Side-chain swaps in an antibody against a bacterial thioredoxin-like protein

The target is a bacterial thioredoxin-like fold domain-containing protein.

Target sequence: MKIQILGMGCPKCKKMYEAVEKAVEELGLEGAELLKVETLSEISAMGVMMTPALAVDGDVLVAGRIPSTEEIKGMISGR

Starting antibody Fv, numbered sequentially along each chain: VH: QVQLLESGAVLARPGTSVKISCKASGFTSKYHMDHWVKQRPGQGLEWIGGNDHQLGETMYDPKFQGRVTITADTSTSTVFMELSSLRSEDTAVYYCARQEQVGGIYWGQGTLVTVSS VL: DIQMTQSPSSLSASVGDRVTITCKASQDEYENISWYQQKPEKAPKSLIYYNDYLADGVPSRFSGSGSGTDYTLTISSLQPEDFATYYCLQYDEGRGTFGGGTKVEIK

Predicted structure:
């Protein structure tokens, strides 16, 4: 499972990454690979119009806001 | 060549609704976000709302929440904005705009809505 | 809610001048600032997106910069076609906020 955090290093992008890290830890997902997608060309190629965004295996789940850790757990565990 | 073509000017009475169309042509990008922007005569630009077509999400500025509805018809490549309960301060030019993946935002020509008593 | 304070509200300049327009965000939302040019009776035109990327067809005399709360549009050598009103736009939490605009006039 690849969990992608899309953003160009903004404060909200860092907050998104931290929330995702916490959700992965609380779920005990040892096979999950957390990836930062940080260039405009890569972000745009995934169809993200607003950062920060969260995707799982290339499937964009949320953009332009930071979900709660519990929301993130629900998005990831349903995969 | 990309184009956003808006529907024609509207004269409306207070308390009624208006629905503006915005037809997109020439766009080749797989992903986009569509925006609506208000400009009263002699005033600045004011963001109304937008739709992210990939996520199927629509967002509105709180000043317009409850009075504005943004919809789309993908079969005709047309985006709509409906504004209800019209008042005199709704007299303005309304722009649609398309944000593509790269290259920025492309704008329609604007639709004048005049609300008269 | 984000507020964008754009300054100055107007300025007078001559062809060839370096022009600087500033937007200050009420919160540090970094990077998602865009800039637009509007001439009277015309739709806006995109200049800069994502803080410092030039939009298609925009001359290189336009540039964007800034970080944190302070963002700048610079015109390195003002041309006759650059007399217009300029707006910044910040996106945050899926919502946009325009600055109040800067009218650039002939001195």
């Amino acid at each position: 499972m690849k969990i992608q955090i899309l953003g160009m290093g903004c404060p909200k992008c860092k907050k998104m990454y931290e929330a995702v890290e916490k959700a992965v830890e609380e779920l005990g997902l040892e096979g999950a690979e957390l990836l930062k997608v940080e260039t405009l060309s890569e972000i745009s190629a995934m169809g993200v119009m607003m950062t920060p965004a969260l995707a799982v295996d290339g499937d964009v789940l949320v953009a332009g806001r930071i979900p709660s850790t519990e929301e993130i757990k629900g998005m990831i565990s349903g995969r | 060549q990309v184009q956003l073509l808006e529907s024609g000017a509207v004269l409306a009475r207070p308390g009624t609704s208006v629905k503006i169309s915005c037809k997109a042509s020439g766009f080749t990008s797989k992903y986009h976000m569509d925006h609506w922007v208000k400009q009263r005569p002699g005033q600045g630009l004011e963001w109304i709302g937008g739709n992210d077509h990939q996520l199927g999400e629509t967002m509105y500025d709180p000043k317009f929440q409850g009075r504005v509805t943004i919809t789309a018809d993908t079969s005709t490549s047309t985006v709509f904005m409906e504004l209800s309960s019209l008042r005199s301060e709704d007299t303005a030019v309304y722009y649609c705009a398309r944000q593509e993946q790269v290259g920025g935002i492309y704008w329609g020509q604007g639709t004048l809505v005049t609300v008269s008593s | 809610d984000i507020q964008m304070t754009q300054s100055p509200s107007s300025l007078s300049a001559s062809v060839g001048d370096r022009v600087t327009i500033t937007c200050k965000a009420s919160q540090d939302e970094y990077e998602n600032i865009s800039w637009y040019q509007q001439k009277p009776e015309k739709a806006p035109k995109s200049l800069i997106y994502y803080n410092d990327y030039l939009a298609d067809g925009v001359p290189s005399r336009f540039s964007g910069s800034g970080s944190g709360t302070d963002y700048t549009l610079t015109i390195s050598s003002l041309q006759p076609e650059d007399f217009a009103t300029y707006y910044c736009l910040q996106y945050d939490e899926g919502r946009g906020t325009f600055g109040g605009g800067t009218k650039v006039e002939i001195k």

All structures here are computed rather than measured, as is every verdict on whether a swap strengthens binding, weakens it or leaves it alone.

Design 1. Heavy Gln54Asn is predicted to be neutral relative to the starting antibody, which remains the reference. In CDR-H2, glutamine hydrogen-bonds to the backbone of target Met46 and rests against Gly47 and Val60. The shorter asparagine bonds to the target's Gly47 backbone instead, and heavy Tyr31 loses touch with target Met46. One backbone bond seems to substitute for the other.

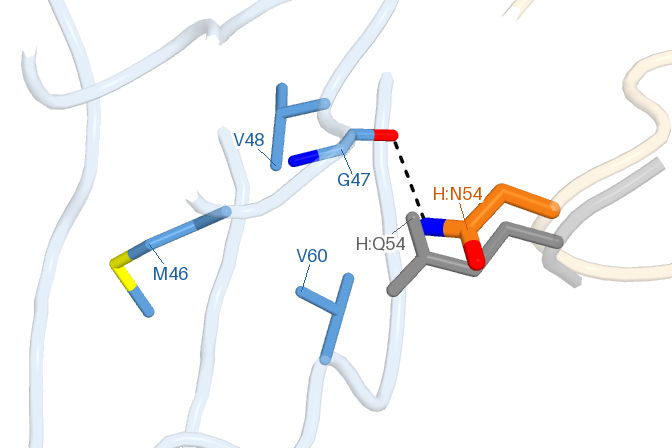
Heavy Gln54Asn, with the old side chain in gray, the new one in orange, and target Met46, Gly47, Val48 and Val60 in blue. Here and below, any dashes link polar atoms that lie close in one sampled model; the text goes by what most predictions agree on, which may be fewer bonds.

Design 2. Heavy Leu55Met scores level with the reference and is not kept. This CDR-H2 leucine lies along the target strand from Val60 to Ala63. Methionine covers all of that stretch but Ala63, while heavy Tyr31 again parts from target Met46. Another sizable nonpolar side chain apparently suits this hydrophobic strand about as well.

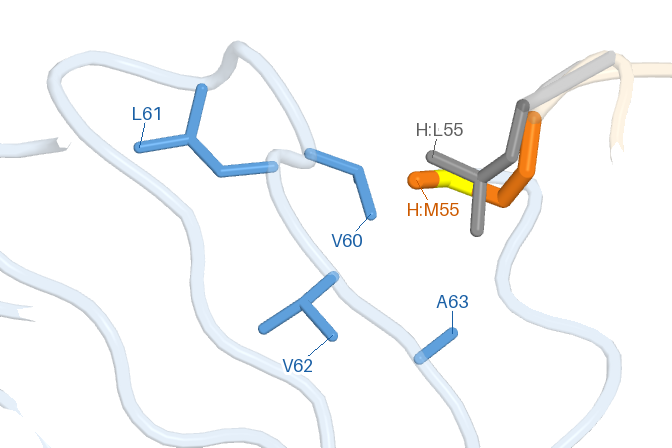
Heavy Leu55Met beside target Val60, Leu61, Val62 and Ala63.

Design 3. Heavy Met33Ala is disfavored by the calculation. The CDR-H1 methionine nestles against target Met49 and Met50, and the alanine variant cannot be placed reliably on the target. A lone methyl group probably falls short of these two nonpolar side chains.

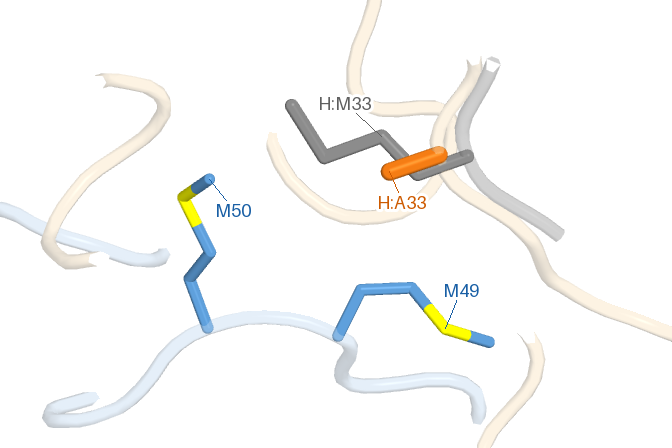
Heavy Met33Ala, overlaid on the reference pose, with target Met49 and Met50.

Design 4. Light Glu29Ile scores below the reference. Glutamate in CDR-L1 leans on target Lys12 and forms a salt bridge with it. The variant has no dependable pose, but isoleucine cannot pair with a positive charge, which may account for the drop.

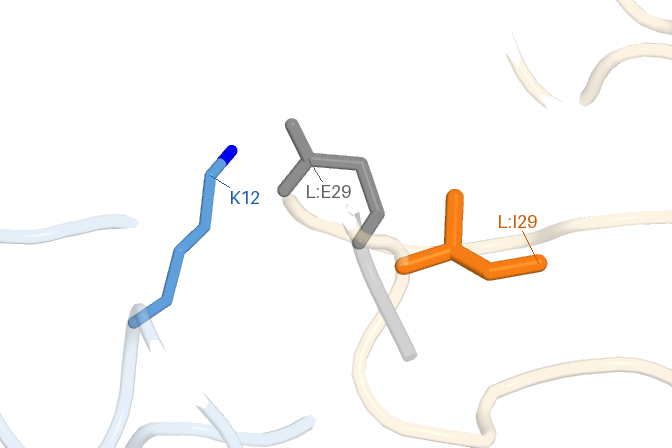
Light Glu29Ile, overlaid on the reference pose, with target Lys12.

Design 5. Heavy Tyr31Met is predicted to be deleterious. The CDR-H1 tyrosine covers target Met46 and Gly47, where a helix gives way to a loop. Methionine's contacts are uncertain. Since glycine leaves the backbone exposed, a flat ring may fit there better than a flexible chain.

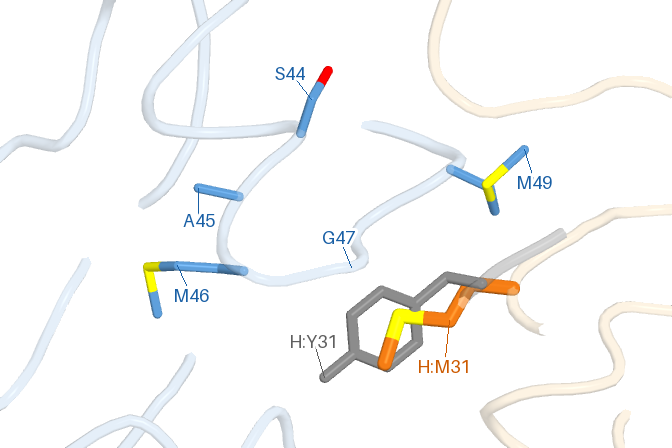
Heavy Tyr31Met near target Ser44, Ala45, Met46, Gly47 and Met49.

Design 6. Light Asp28Glu, Tyr91Ala and Glu93Arg together score below the reference. Light Asp28 in CDR-L1 has no stable target contact. In CDR-L3, Tyr91 touches target Met50, while Glu93 pairs with target Lys12 and shares a backbone hydrogen bond with target Gly64. No trustworthy pose emerges for the variant. Removing the ring or placing a positive charge near lysine could each hurt, but their effects cannot be separated.

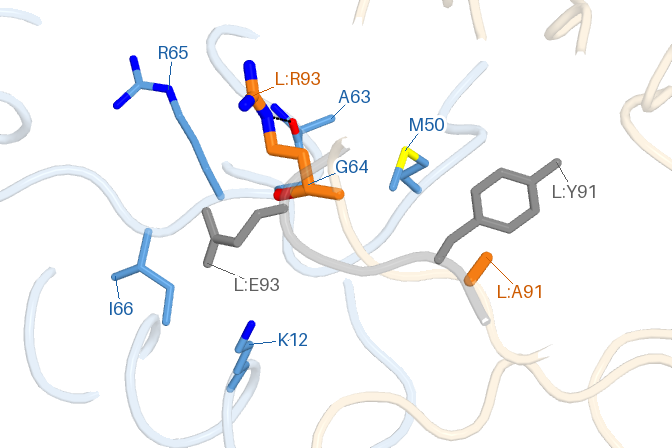
Light Glu93Arg and Tyr91Ala with target Lys12, Met50, Gly64 and Arg65.

Design 7. The calculation disfavors heavy Tyr31Val. The ring that lay over target Met46 and Gly47 gives way to a short, branched side chain, and the pose is unresolved. With both methionine and valine scoring below tyrosine, nonpolar character alone seems insufficient here.

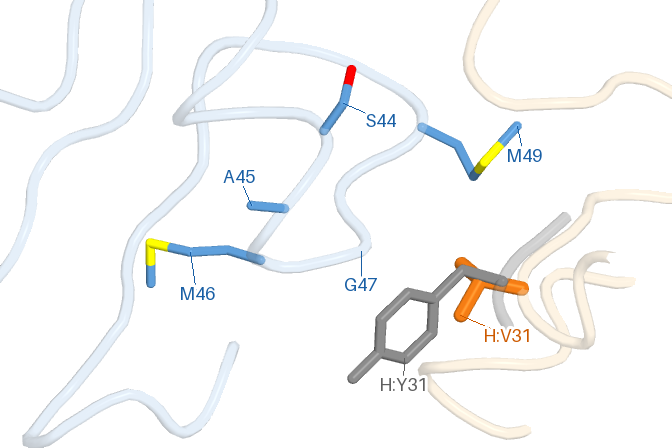
Heavy Tyr31Val beside target Ser44 through Gly47 and Met49.

Design 8. Light Asp28Glu alone is predicted to be neutral, so the reference stands. Where aspartate makes no lasting contact, the longer glutamate just grazes target Pro11, and heavy Tyr31 loses its contact with target Met46. This suggests that the penalty in design 6 comes from one or both CDR-L3 swaps.

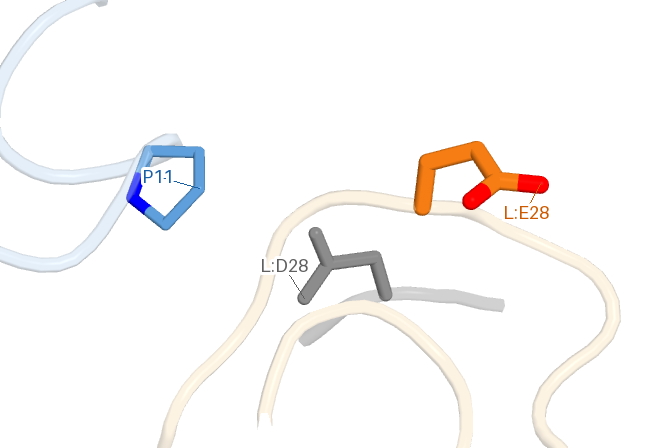
Light Asp28Glu with target Pro11.

Design 9. Light Asn32Gln scores above the reference and takes its place. The CDR-L1 asparagine has no consistent partner on the target, whereas glutamine meets target Met50 and hydrogen-bonds to the backbone of Thr51. One extra methylene probably brings the amide within reach of this loop. Elsewhere, heavy Gln54 gains a bond to the target's Gly47 backbone and heavy Val102 meets target Leu40, while heavy Gln101 loses its side-chain bond to the backbone of target Ser44.

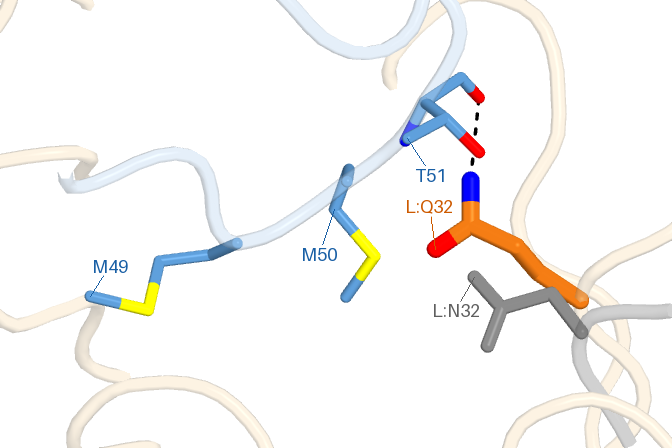
Light Asn32Gln beside target Met49, Met50 and Thr51.

Design 10. Light Glu93Gly scores far below the new reference. Glycine retains the backbone bond to target Gly64 but gives up the salt bridge to Lys12 and the packing against Arg65. The contacts just gained by heavy Gln54 and Val102 also vanish, although heavy Gln101 picks up target Met49. The missing side chain and a floppier CDR-L3 may both contribute.

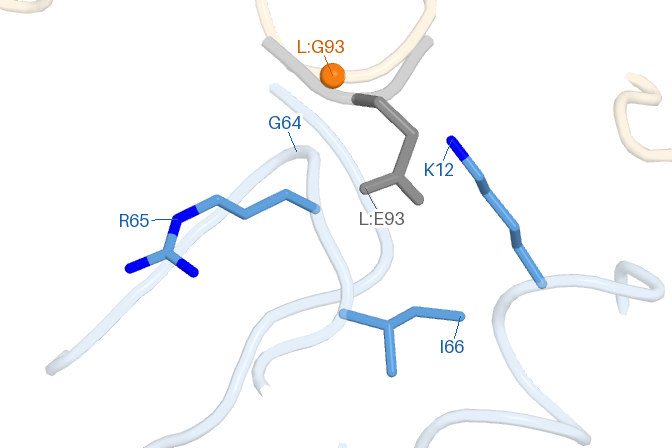
Light Glu93Gly with target Lys12, Gly64, Arg65 and Ile66.

Design 11. Heavy Gln99Asn is neither favored nor disfavored by the calculation and is set aside. The CDR-H3 glutamine sits against target Met49 and bonds to its backbone, while asparagine only brushes it. Heavy Gln101 may compensate by gaining contacts with target Leu40 and Ser44 and a bond to the Val48 backbone. Light Glu93 also loses its salt bridge to target Lys12, hinting that this pairing is dispensable.

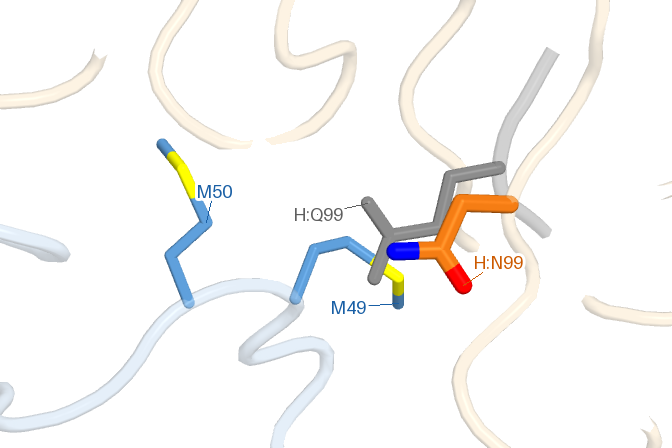
Heavy Gln99Asn near target Met49 and Met50.

Design 12. Heavy Leu55Ser is predicted to be strongly deleterious. A small polar side chain replaces the leucine that spans target Val60 to Ala63, and the variant finds no convincing placement. Given that methionine is tolerated, this strand appears to need hydrophobic bulk opposite it.

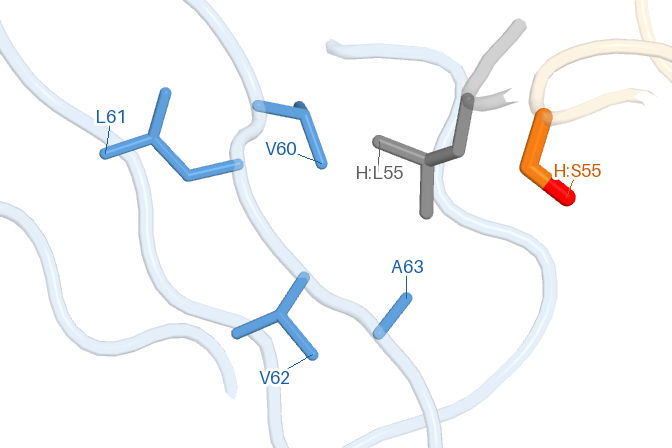
Heavy Leu55Ser by the target strand from Val60 to Ala63.

Design 13. Heavy Tyr31Arg scores below the reference. Arginine keeps the contact with target Gly47 but trades Met46 for Met49. Heavy Gln54 and Leu55 both lose target Val60, and Gln54 also loses its bond to target Gly47. Tyrosine's shape may therefore help seat the neighboring CDR-H2 as well as cover its own patch.

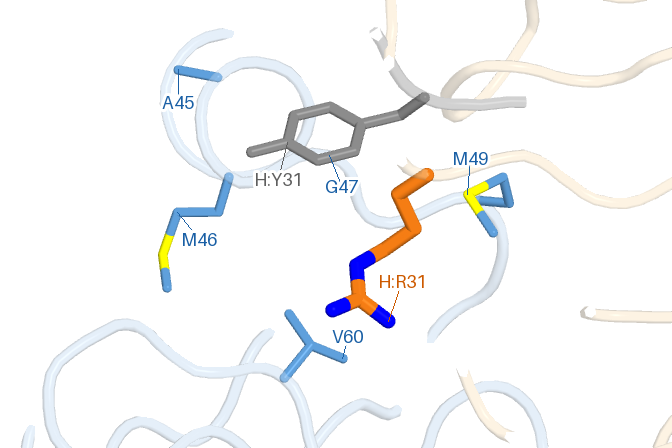
Heavy Tyr31Arg with target Ala45, Met46, Gly47, Met49 and Val60.

Design 14. Heavy Val102Phe, heavy Gly103Thr and light Tyr91Phe are jointly favored by the calculation, and all enter the reference. In CDR-H3, valine touches only target Leu40, whereas phenylalanine also reaches Ile43, Val48, Met49 and Met50. Heavy position 103 makes no stable contact before or after, and light Phe91 stays on target Met50. Heavy Gln99 loses its bond to target Met49, while target Lys12 loses its packing with light Glu29 and its salt bridge with light Glu93. Covering the hydrophobic patch with a ring plausibly outweighs these losses, though no swap is tested alone.

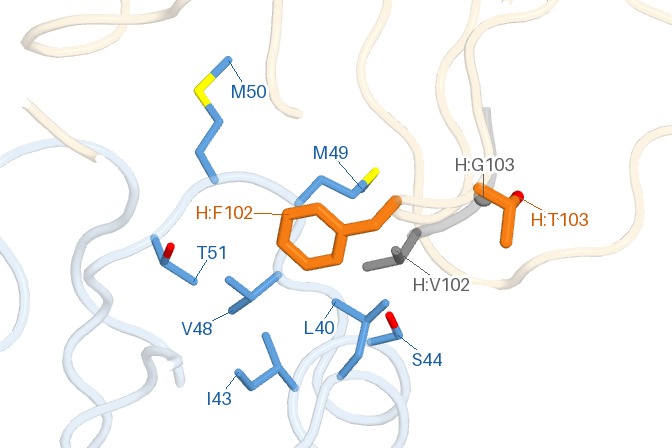
Heavy Val102Phe and Gly103Thr with target Leu40, Ile43, Val48, Met49 and Met50.

Design 15. Heavy Gly104Leu is predicted to be beneficial and is carried forward. Neither residue at this CDR-H3 position holds a target contact, so direct interactions do not explain the gain. Leucine may steady the loop: heavy Gln99 regains its bond to the target's Met49 backbone, and heavy Phe102 and light Tyr50 now reach target Thr51. Meanwhile, heavy Gln54 loses its bonds to target Met46 and Gly47 and its contact with Val60.

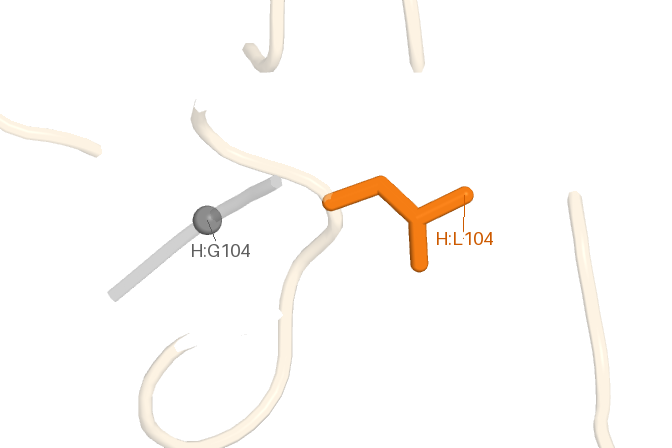
Heavy Gly104Leu, with the previous binder overlaid on the new pose and no target residue near enough to draw.

Design 16. Heavy Gln99Glu, light Tyr30His and light Phe91Leu together score far below the reference. Beforehand, heavy Gln99 bonds to the backbone of target Met49, light Tyr30 in CDR-L1 lies against target Lys12, Pro52 and Gly64, and light Phe91 meets target Met50. The variant's pose is too uncertain to read. Glutamate lacks the amide's hydrogen-bond donor, and the other swaps shrink or remove a ring, so any of them could be responsible.

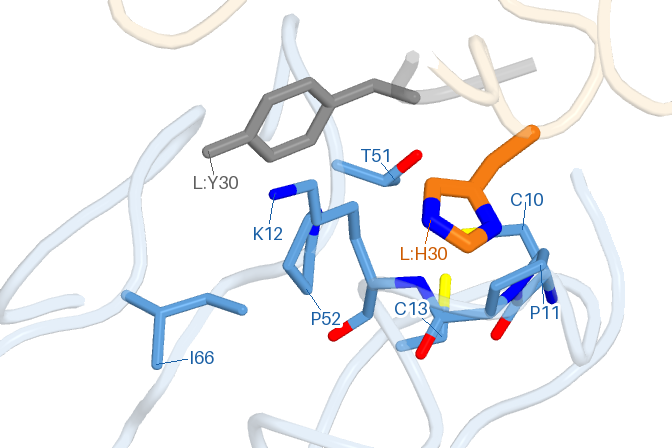
Light Tyr30His, overlaid on the reference pose, with target Cys10 through Cys13, Thr51, Pro52 and Ile66.

The best overall is design 15, which scores far above the starting antibody and has a confidently predicted interface. It carries heavy Val102Phe, Gly103Thr and Gly104Leu with light Asn32Gln and Tyr91Phe.

Final sequence: VH: QVQLLESGAVLARPGTSVKISCKASGFTSKYHMDHWVKQRPGQGLEWIGGNDHQLGETMYDPKFQGRVTITADTSTSTVFMELSSLRSEDTAVYYCARQEQFTLIYWGQGTLVTVSS VL: DIQMTQSPSSLSASVGDRVTITCKASQDEYEQISWYQQKPEKAPKSLIYYNDYLADGVPSRFSGSGSGTDYTLTISSLQPEDFATYYCLQFDEGRGTFGGGTKVEIK

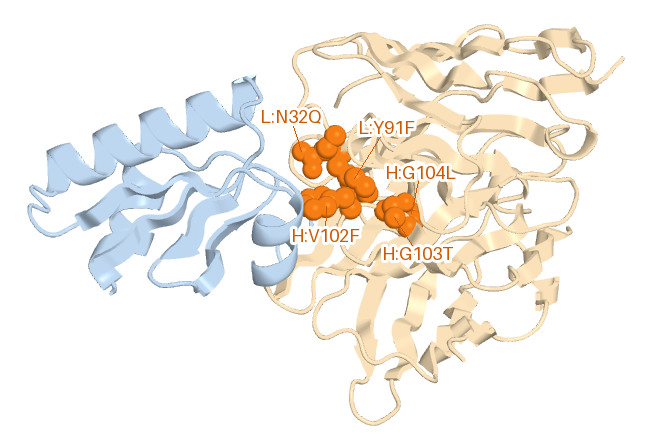
The final complex, with the target in pale blue, the binder in pale orange and the side chains that differ from the start as orange spheres.

Against this target, the predictions favor broad nonpolar coverage of Leu40, Ile43 and the loop from Val48 to Met50. Heavy Phe102 spans that surface, joined by heavy Met33 and light Phe91 at the methionines and light Tyr49, Tyr50 and Tyr53 at target Leu40. They also favor leucine or methionine at heavy 55, facing the hydrophobic strand, and tyrosine at heavy 31, over target Met46 and Gly47.

Among polar groups, the calculation prefers glutamine at light 32, long enough to bond to target Thr51, and accepts either amide at heavy 54 and 99. It favors keeping glutamate at light 29 and 93, although neither retains a salt bridge in the final model. Leucine is preferred to glycine at heavy 104, perhaps as support for the loop.

The swaps to avoid, by these predictions, are small side chains at heavy 33 or 55, methionine, valine or arginine at heavy 31, isoleucine at light 29 and glycine at light 93. Giving up the six-membered rings at light 30 and 91 or adding a negative charge at heavy 99 also looks risky, though that evidence comes only from combined swaps.